The target is a putative pre-16S rRNA nuclease from Clostridia.

Target sequence: MRILGLDIGEKRIGIALSDPLGWTAQSLKTLERRGIKSDLMEIIKIINEHNIEKIVVGLPKNMNGSLGPASEKVMRFCEKLKEKTDKEIVFEDERLTTMQAERILIDADMSRKKRKGVIDSVAATFILQSYLDRNRKI

Starting nanobody binder, numbered sequentially along its chain: ELQLVESGGGLVQAGGSLTVSCAASGRTFSIYIMGWSRQAPGKERELVAVIDGDGRTKYADTVKGRFTISRDNAKNTLYLQMNSLKPEDTAMYYCAAALRGIGGFSYWGQGTQVTVSG

Every structure and binding outcome here is computed, not measured.

Q: Does predicted binding survive the binder edits Arg100Tyr and Ile102Ser intact?

A: No, it weakens sharply, so the starting design remains the incumbent. In its CDR3 loop, Arg100 forms a salt bridge with target Asp133, and Ile102 nestles against target Ala101, Leu105 and Phe126. The variant cannot be placed reliably, but losing the charge, the hydrophobic contact or both could explain the drop.

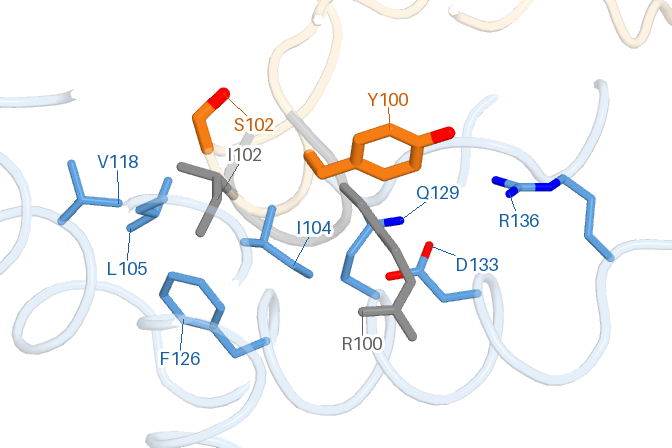
Arg100Tyr and Ile102Ser near target Leu105, Phe126 and Asp133, with old side chains gray, new ones orange and target residues blue. Throughout, dashed lines are the polar contacts of just the one model drawn; only those that persist from model to model count as bonds in the text.

Q: Give a verdict on Val50Ile with Gly101His: tighter, looser or the same predicted binding?

A: Much looser, and no dependable bound structure emerges. In the incumbent, Val50 rests against target Leu21 and Trp23, while the backbone of Gly101 hydrogen-bonds to target Thr125. Both edits add bulk where the chains already meet, so crowding at either site is plausible.

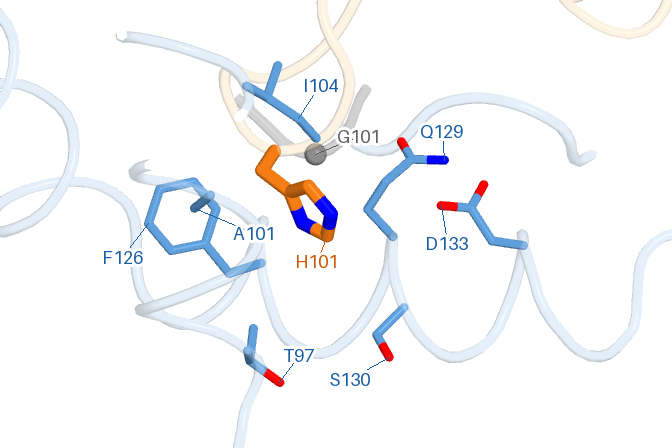
Gly101His among target Ala101, Ile104, Phe126 and Gln129.

Q: Is the Ile102Val variant predicted to bind worse than the incumbent?

A: Yes, worse. Valine keeps isoleucine's branching and hydrophobic character but has one carbon fewer. Its placement is uncertain, yet this lone edit suggests that the patch formed by target Ala101, Leu105 and Phe126 needs the longer side chain to fill it.

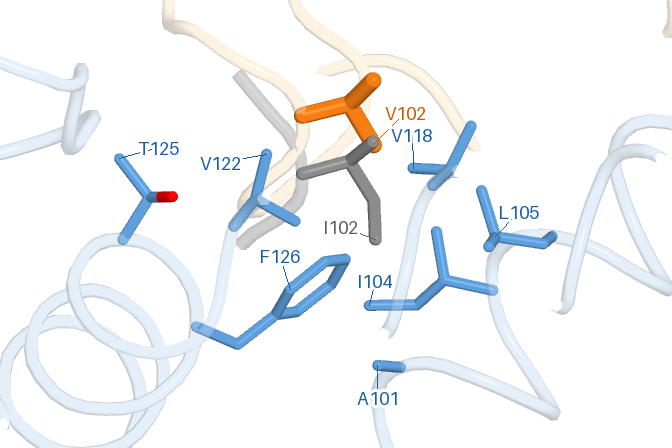
Ile102Val beside target Ala101, Leu105, Val122 and Phe126.

Q: Do Arg56Tyr and Phe105Glu leave modelled binding better or worse?

A: Far worse, with no clear binding arrangement. Binder Arg56 in CDR2 lies near target Arg136, so tyrosine removes a possible repulsion. Binder Phe105, however, covers target Thr24, and glutamate replaces that ring with a charge that is costly to bury. This round cannot separate the two effects.

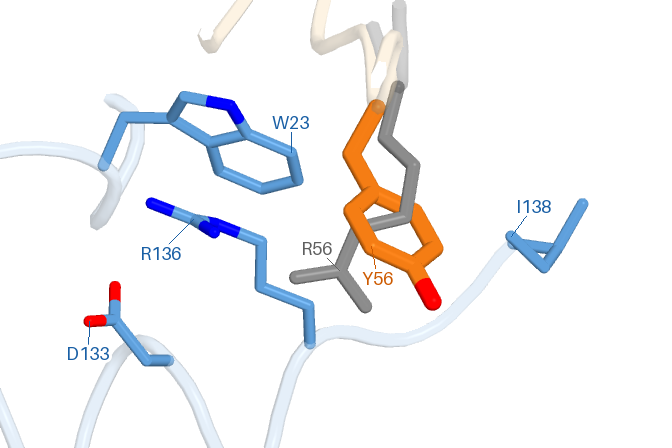
Arg56Tyr, laid onto the earlier design's pose, near target Trp23, Asp133 and Arg136.

Q: With Arg100Leu and Phe105Trp, is the binder expected to become less sticky toward the target?

A: Yes, much less sticky. Leucine cannot reproduce the salt bridge from binder Arg100 to target Asp133, and tryptophan needs more room than phenylalanine beside target Thr24. Either may contribute, though the variant's contacts are too uncertain to tell.

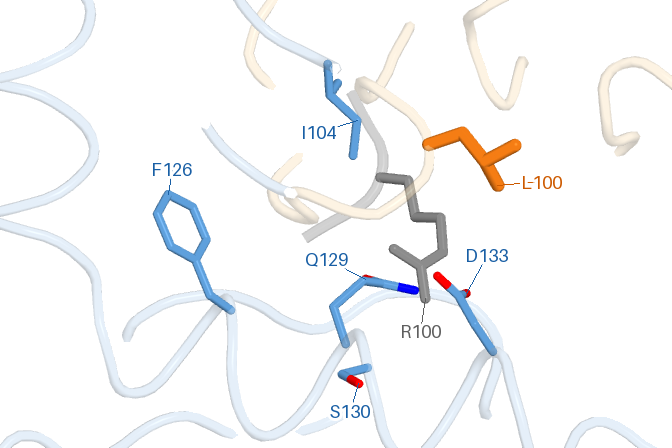
Arg100Leu near target Phe126, Gln129 and Asp133.

Q: Where does Leu99Trp with Gly104Arg land in predicted binding, relative to the incumbent?

A: Far below it, without a trustworthy pose. Binder Leu99 fits against target Ile104 and Ala108, and binder Gly104 shares a backbone hydrogen bond with target Ala25, on a strand. Large side chains at either position may prevent CDR3 from approaching so closely.

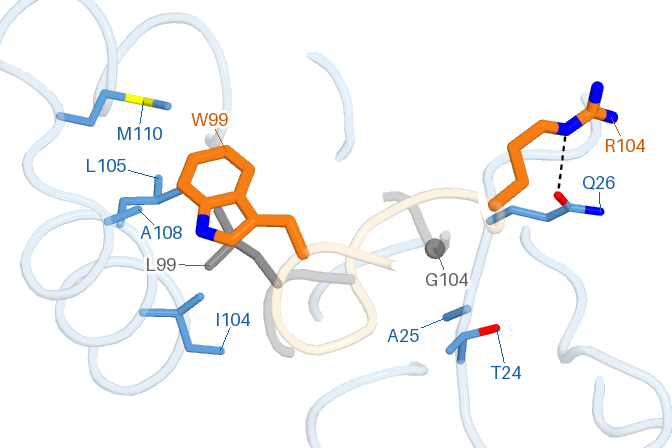
Leu99Trp and Gly104Arg with target Ala25, Gln26, Ile104 and Ala108.

Q: Does modelled binding hold up under Tyr32Ser and Ile51Pro?

A: No, it falls steeply, and the binder's position becomes uncertain. Binder Tyr32 only grazes target Ala108, as binder Ile51 does target Trp23, so direct contacts explain little. The damage may be internal: proline constrains the backbone and removes a hydrogen-bond donor, while serine may leave CDR1 less well supported.

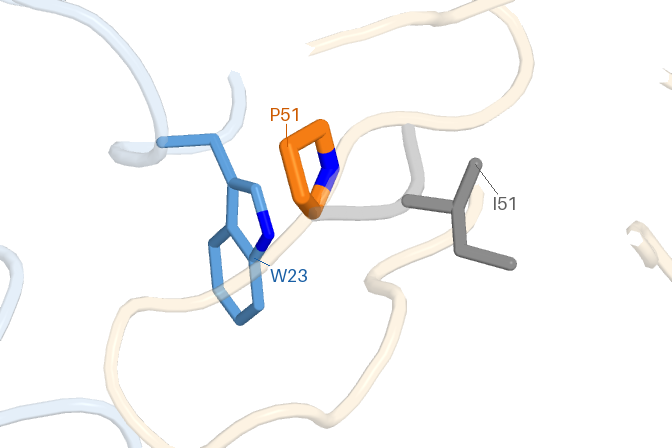
Ile51Pro, laid onto the earlier design's pose, beside target Trp23.

Q: What is the verdict on Thr28Glu with Ile31Phe: tighter, looser or unchanged in the prediction?

A: Much looser. In CDR1, Thr28 brushes target Asp107, and Ile31 lies against target Asp107 and Ala108. Glutamate could be repelled by the aspartate, and phenylalanine could be too bulky for this helix surface. With no reliable structure for the variant, both remain inferences.

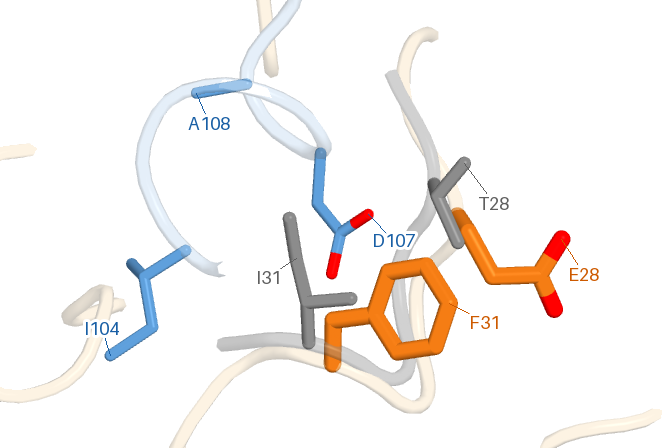
Ile31Phe and Thr28Glu beside target Ile104, Asp107 and Ala108.

Q: Is the variant with Tyr59Glu and Gly103Asp computed to bind worse than the incumbent?

A: No, it is better, and both edits carry forward. Before and after, binder position 59 only skims target Leu21, and position 103 skims target Ala25 and Gln26. The new contacts appear elsewhere in CDR2: Asp52 presses against target Arg136, and Arg56 gains hydrogen bonds from its backbone to target Trp23 and to the backbone of target Asp133. The benefit may therefore be indirect, and neither edit can claim it alone.

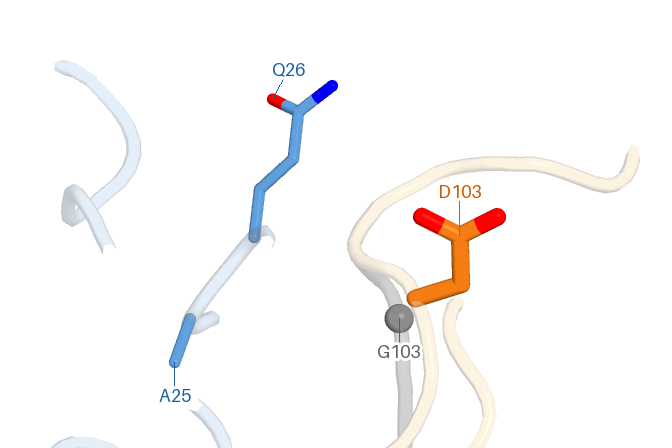
Gly103Asp next to target Ala25 and Gln26.

Q: Do Arg27Phe and Gly101Tyr leave predicted binding better or worse than the new incumbent's?

A: Worse. Binder Arg27, originally salt-bridged to target Asp109, now only grazes target Ala108, and phenylalanine finds no lasting contact. Binder Tyr101 reaches much further than glycine, hydrogen-bonding to target Gln100 and lying against target Ala101, Ile104, Phe126, Gln129 and Ser130. Yet the CDR2 contacts gained in the previous round vanish, suggesting that filling one spot can unseat another.

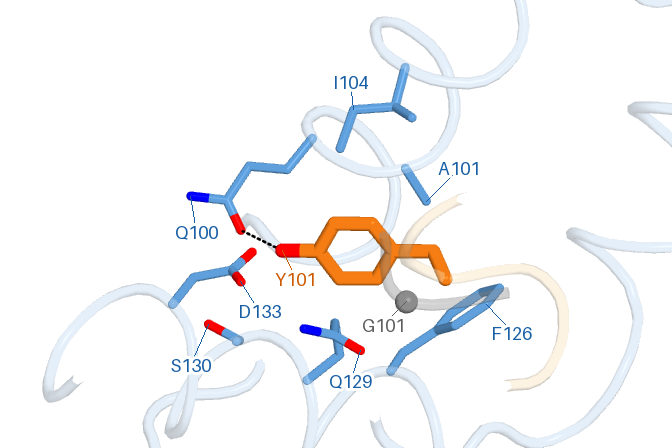
Gly101Tyr among target Gln100, Ile104, Phe126 and Gln129.

Q: Do Lys58Glu and Phe105Leu make the modelled binder less sticky?

A: Yes, far less. Binder Lys58 lies across target Leu21 and Trp23; glutamate hydrogen-bonds to the tryptophan but gives up the leucine. Binder Leu105 still meets target Thr24. Contacts around target Trp23 rearrange, with binder Ile33 pulling away and binder Arg56 trading its backbone hydrogen bond for packing. That disturbance may outweigh the new bond, though either edit could be responsible.

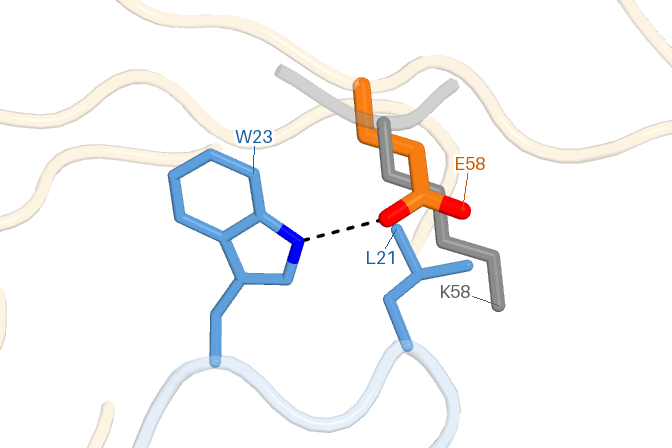
Lys58Glu beside target Leu21 and Trp23.

Q: Where does Thr57Leu land against the incumbent in predicted binding?

A: On par, so the incumbent keeps threonine. Either side chain at this CDR2 position makes only glancing contact with target Trp23. Extra hydrophobic surface presumably earns little when it is not buried against the target.

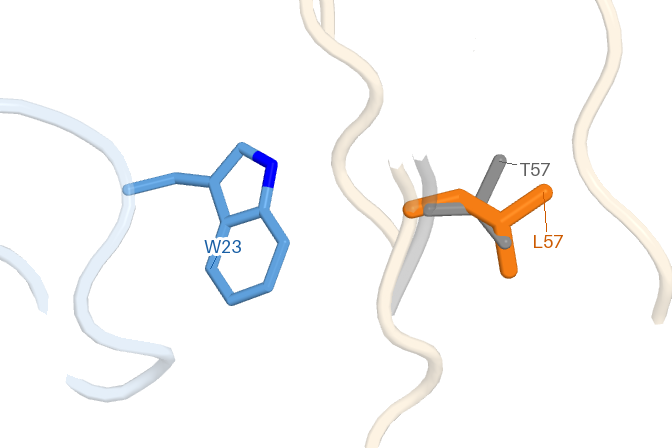
Thr57Leu near target Trp23.

Q: Does computed binding come through Val50Gln intact?

A: No, it weakens greatly. Valine touches both target Leu21 and Trp23, whereas glutamine keeps only the tryptophan. Binder Leu47 gains contact with that ring, but binder Ile33 loses target Trp23 and Thr24, and binder Asp52 no longer packs against target Arg136. A longer, polar side chain appears to disrupt this snug hydrophobic cluster.

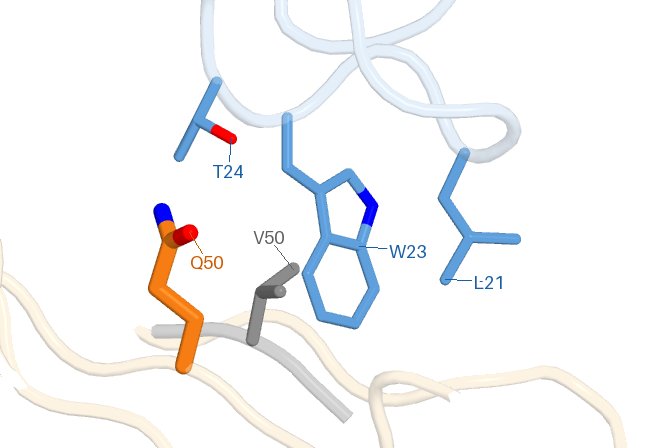
Val50Gln with target Leu21, Trp23 and Thr24.

Q: Give a verdict on Arg56Gln: is binding expected to be tighter, looser or the same?

A: About the same, and arginine stays. It hydrogen-bonds with target Trp23 and Asp133 and leans on target Arg136 and Ile138, while glutamine merely brushes target Trp23 and Arg136. Relief of the repulsion between the two arginines may offset the lost contacts.

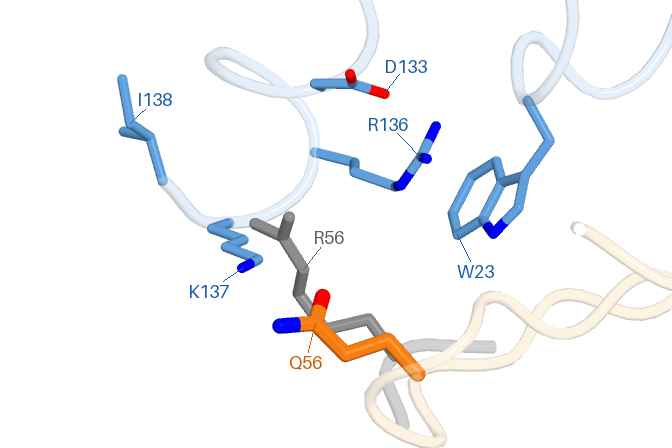
Arg56Gln among target Trp23, Asp133, Arg136 and Ile138.

Q: Is Arg27Val a worse predicted binder than the incumbent?

A: No, it is better and becomes the incumbent. Arginine and valine alike hardly reach target Ala108, so the contacts do not explain the gain. A compact side chain might suit the shape of CDR1, but that is conjecture.

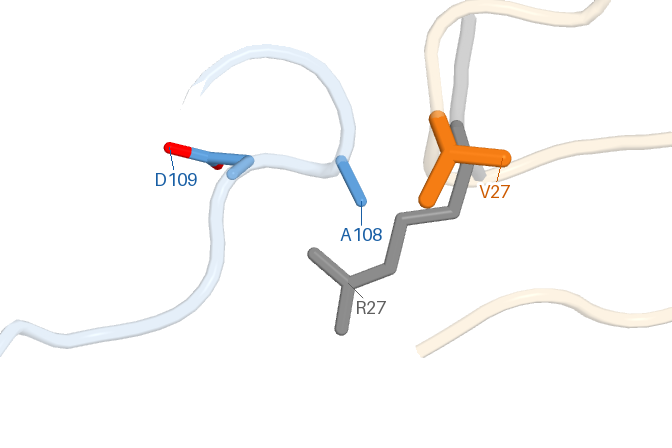
Arg27Val near target Ala108 and Asp109.

Q: Do Val27Arg and Phe105Trp leave modelled binding better or worse?

A: Worse. The restored arginine touches target Asp109, and tryptophan keeps phenylalanine's contact with target Thr24 while adding a hydrogen bond to target Asp19. Binder Arg56, however, loses its backbone bond to target Trp23. Undoing the previous round probably accounts for some of the decline, leaving tryptophan's own effect unclear.

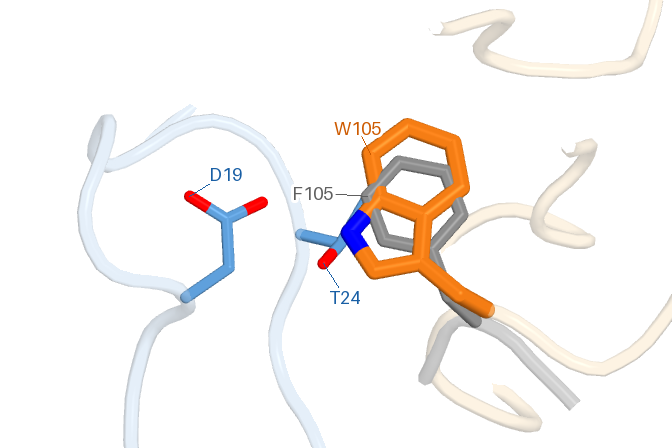
Phe105Trp beside target Asp19 and Thr24.

Q: With Gly104Ser, is the binder predicted to become less sticky?

A: Yes, much less. In the incumbent, glycine lightly touches target Thr24, Ala25 and Gln26. Serine adds a hydrogen bond to target Thr24 and presses on target Gln26, so the contacts alone do not account for the loss. CDR3 may need a backbone shape here that glycine adopts more easily, which would also fit the round with Gly104Arg.

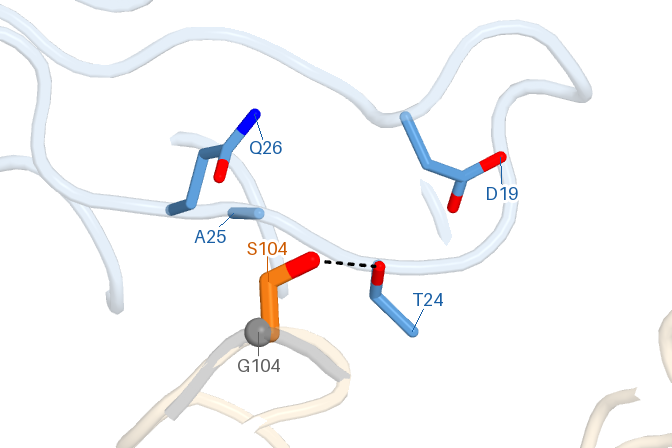
Gly104Ser alongside target Thr24, Ala25 and Gln26.

Q: Where does Thr57Trp with Asp103Tyr land in predicted binding, relative to the incumbent?

A: Above it, and both edits are kept. Binder Trp57 grazes target Ile138 as well as Trp23. Binder Tyr103 retains aspartate's light touch on target Ala25 and extends to target Met110 and Val118, while binder Lys58 loses its packing against target Leu21. The rings may shelter hydrophobic surface at the rim, but these contacts are faint and neither edit is tested alone.

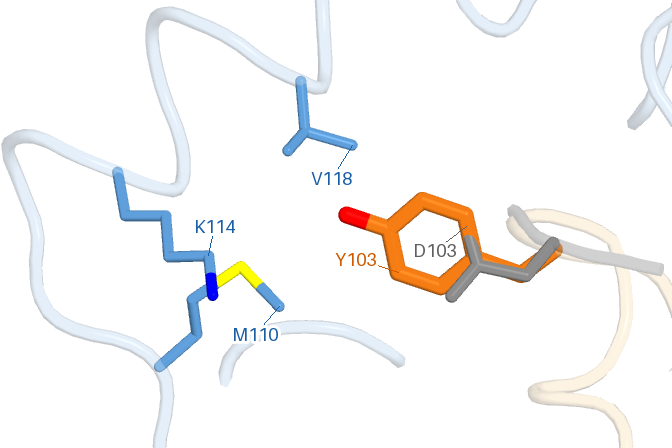
Asp103Tyr near target Met110, Lys114 and Val118.

The best design overall carries Arg27Val, Thr57Trp, Tyr59Glu and Gly103Tyr relative to the start. It is predicted to bind far better than the starting design, with a confidently modelled interface.

Final sequence: ELQLVESGGGLVQAGGSLTVSCAASGVTFSIYIMGWSRQAPGKERELVAVIDGDGRWKEADTVKGRFTISRDNAKNTLYLQMNSLKPEDTAMYYCAAALRGIYGFSYWGQGTQVTVSG

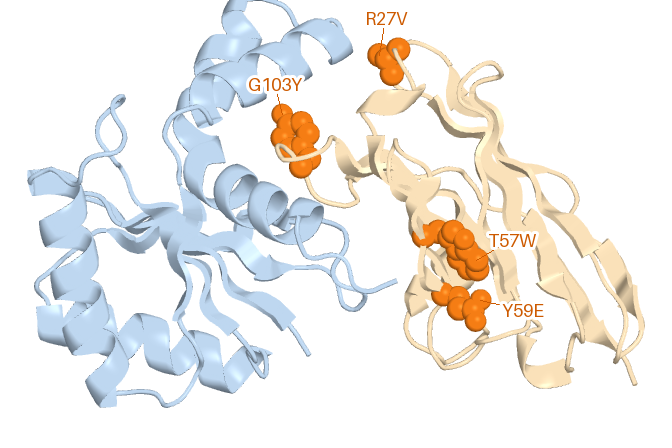
The final complex, with the target pale blue, the binder pale orange and side chains that differ from the start as orange spheres.

Against this target, the predictions favor a binder that covers two surfaces. On the target's helices, binder Ile31 and Leu99 supply aliphatic contacts around target Ala108, and binder Ile102 fills the patch of target Ala101, Leu105, Val122 and Phe126, where even valine falls short. Around target Leu21, Trp23 and Thr24, the binder uses hydrophobic Ile33, Leu47, Val50, Ala98 and Phe105, together with the long side chain of Lys58. Complementary charges complete the interface, pairing binder Arg100 with target Asp133 and binder Asp52 with target Arg136.

The predictions also favor glycine at binder position 104 and, on evidence from paired edits only, at 101. The room for change lies at the binder's rim, with valine preferred to arginine at 27, aromatic rings favored together at 57 and 103, glutamate accommodated at 59 and glutamine tolerated at 56. They argue against putting polar glutamine at 50, shortening Ile102 or giving Gly104 a side chain, even when the replacement offers a new hydrogen bond.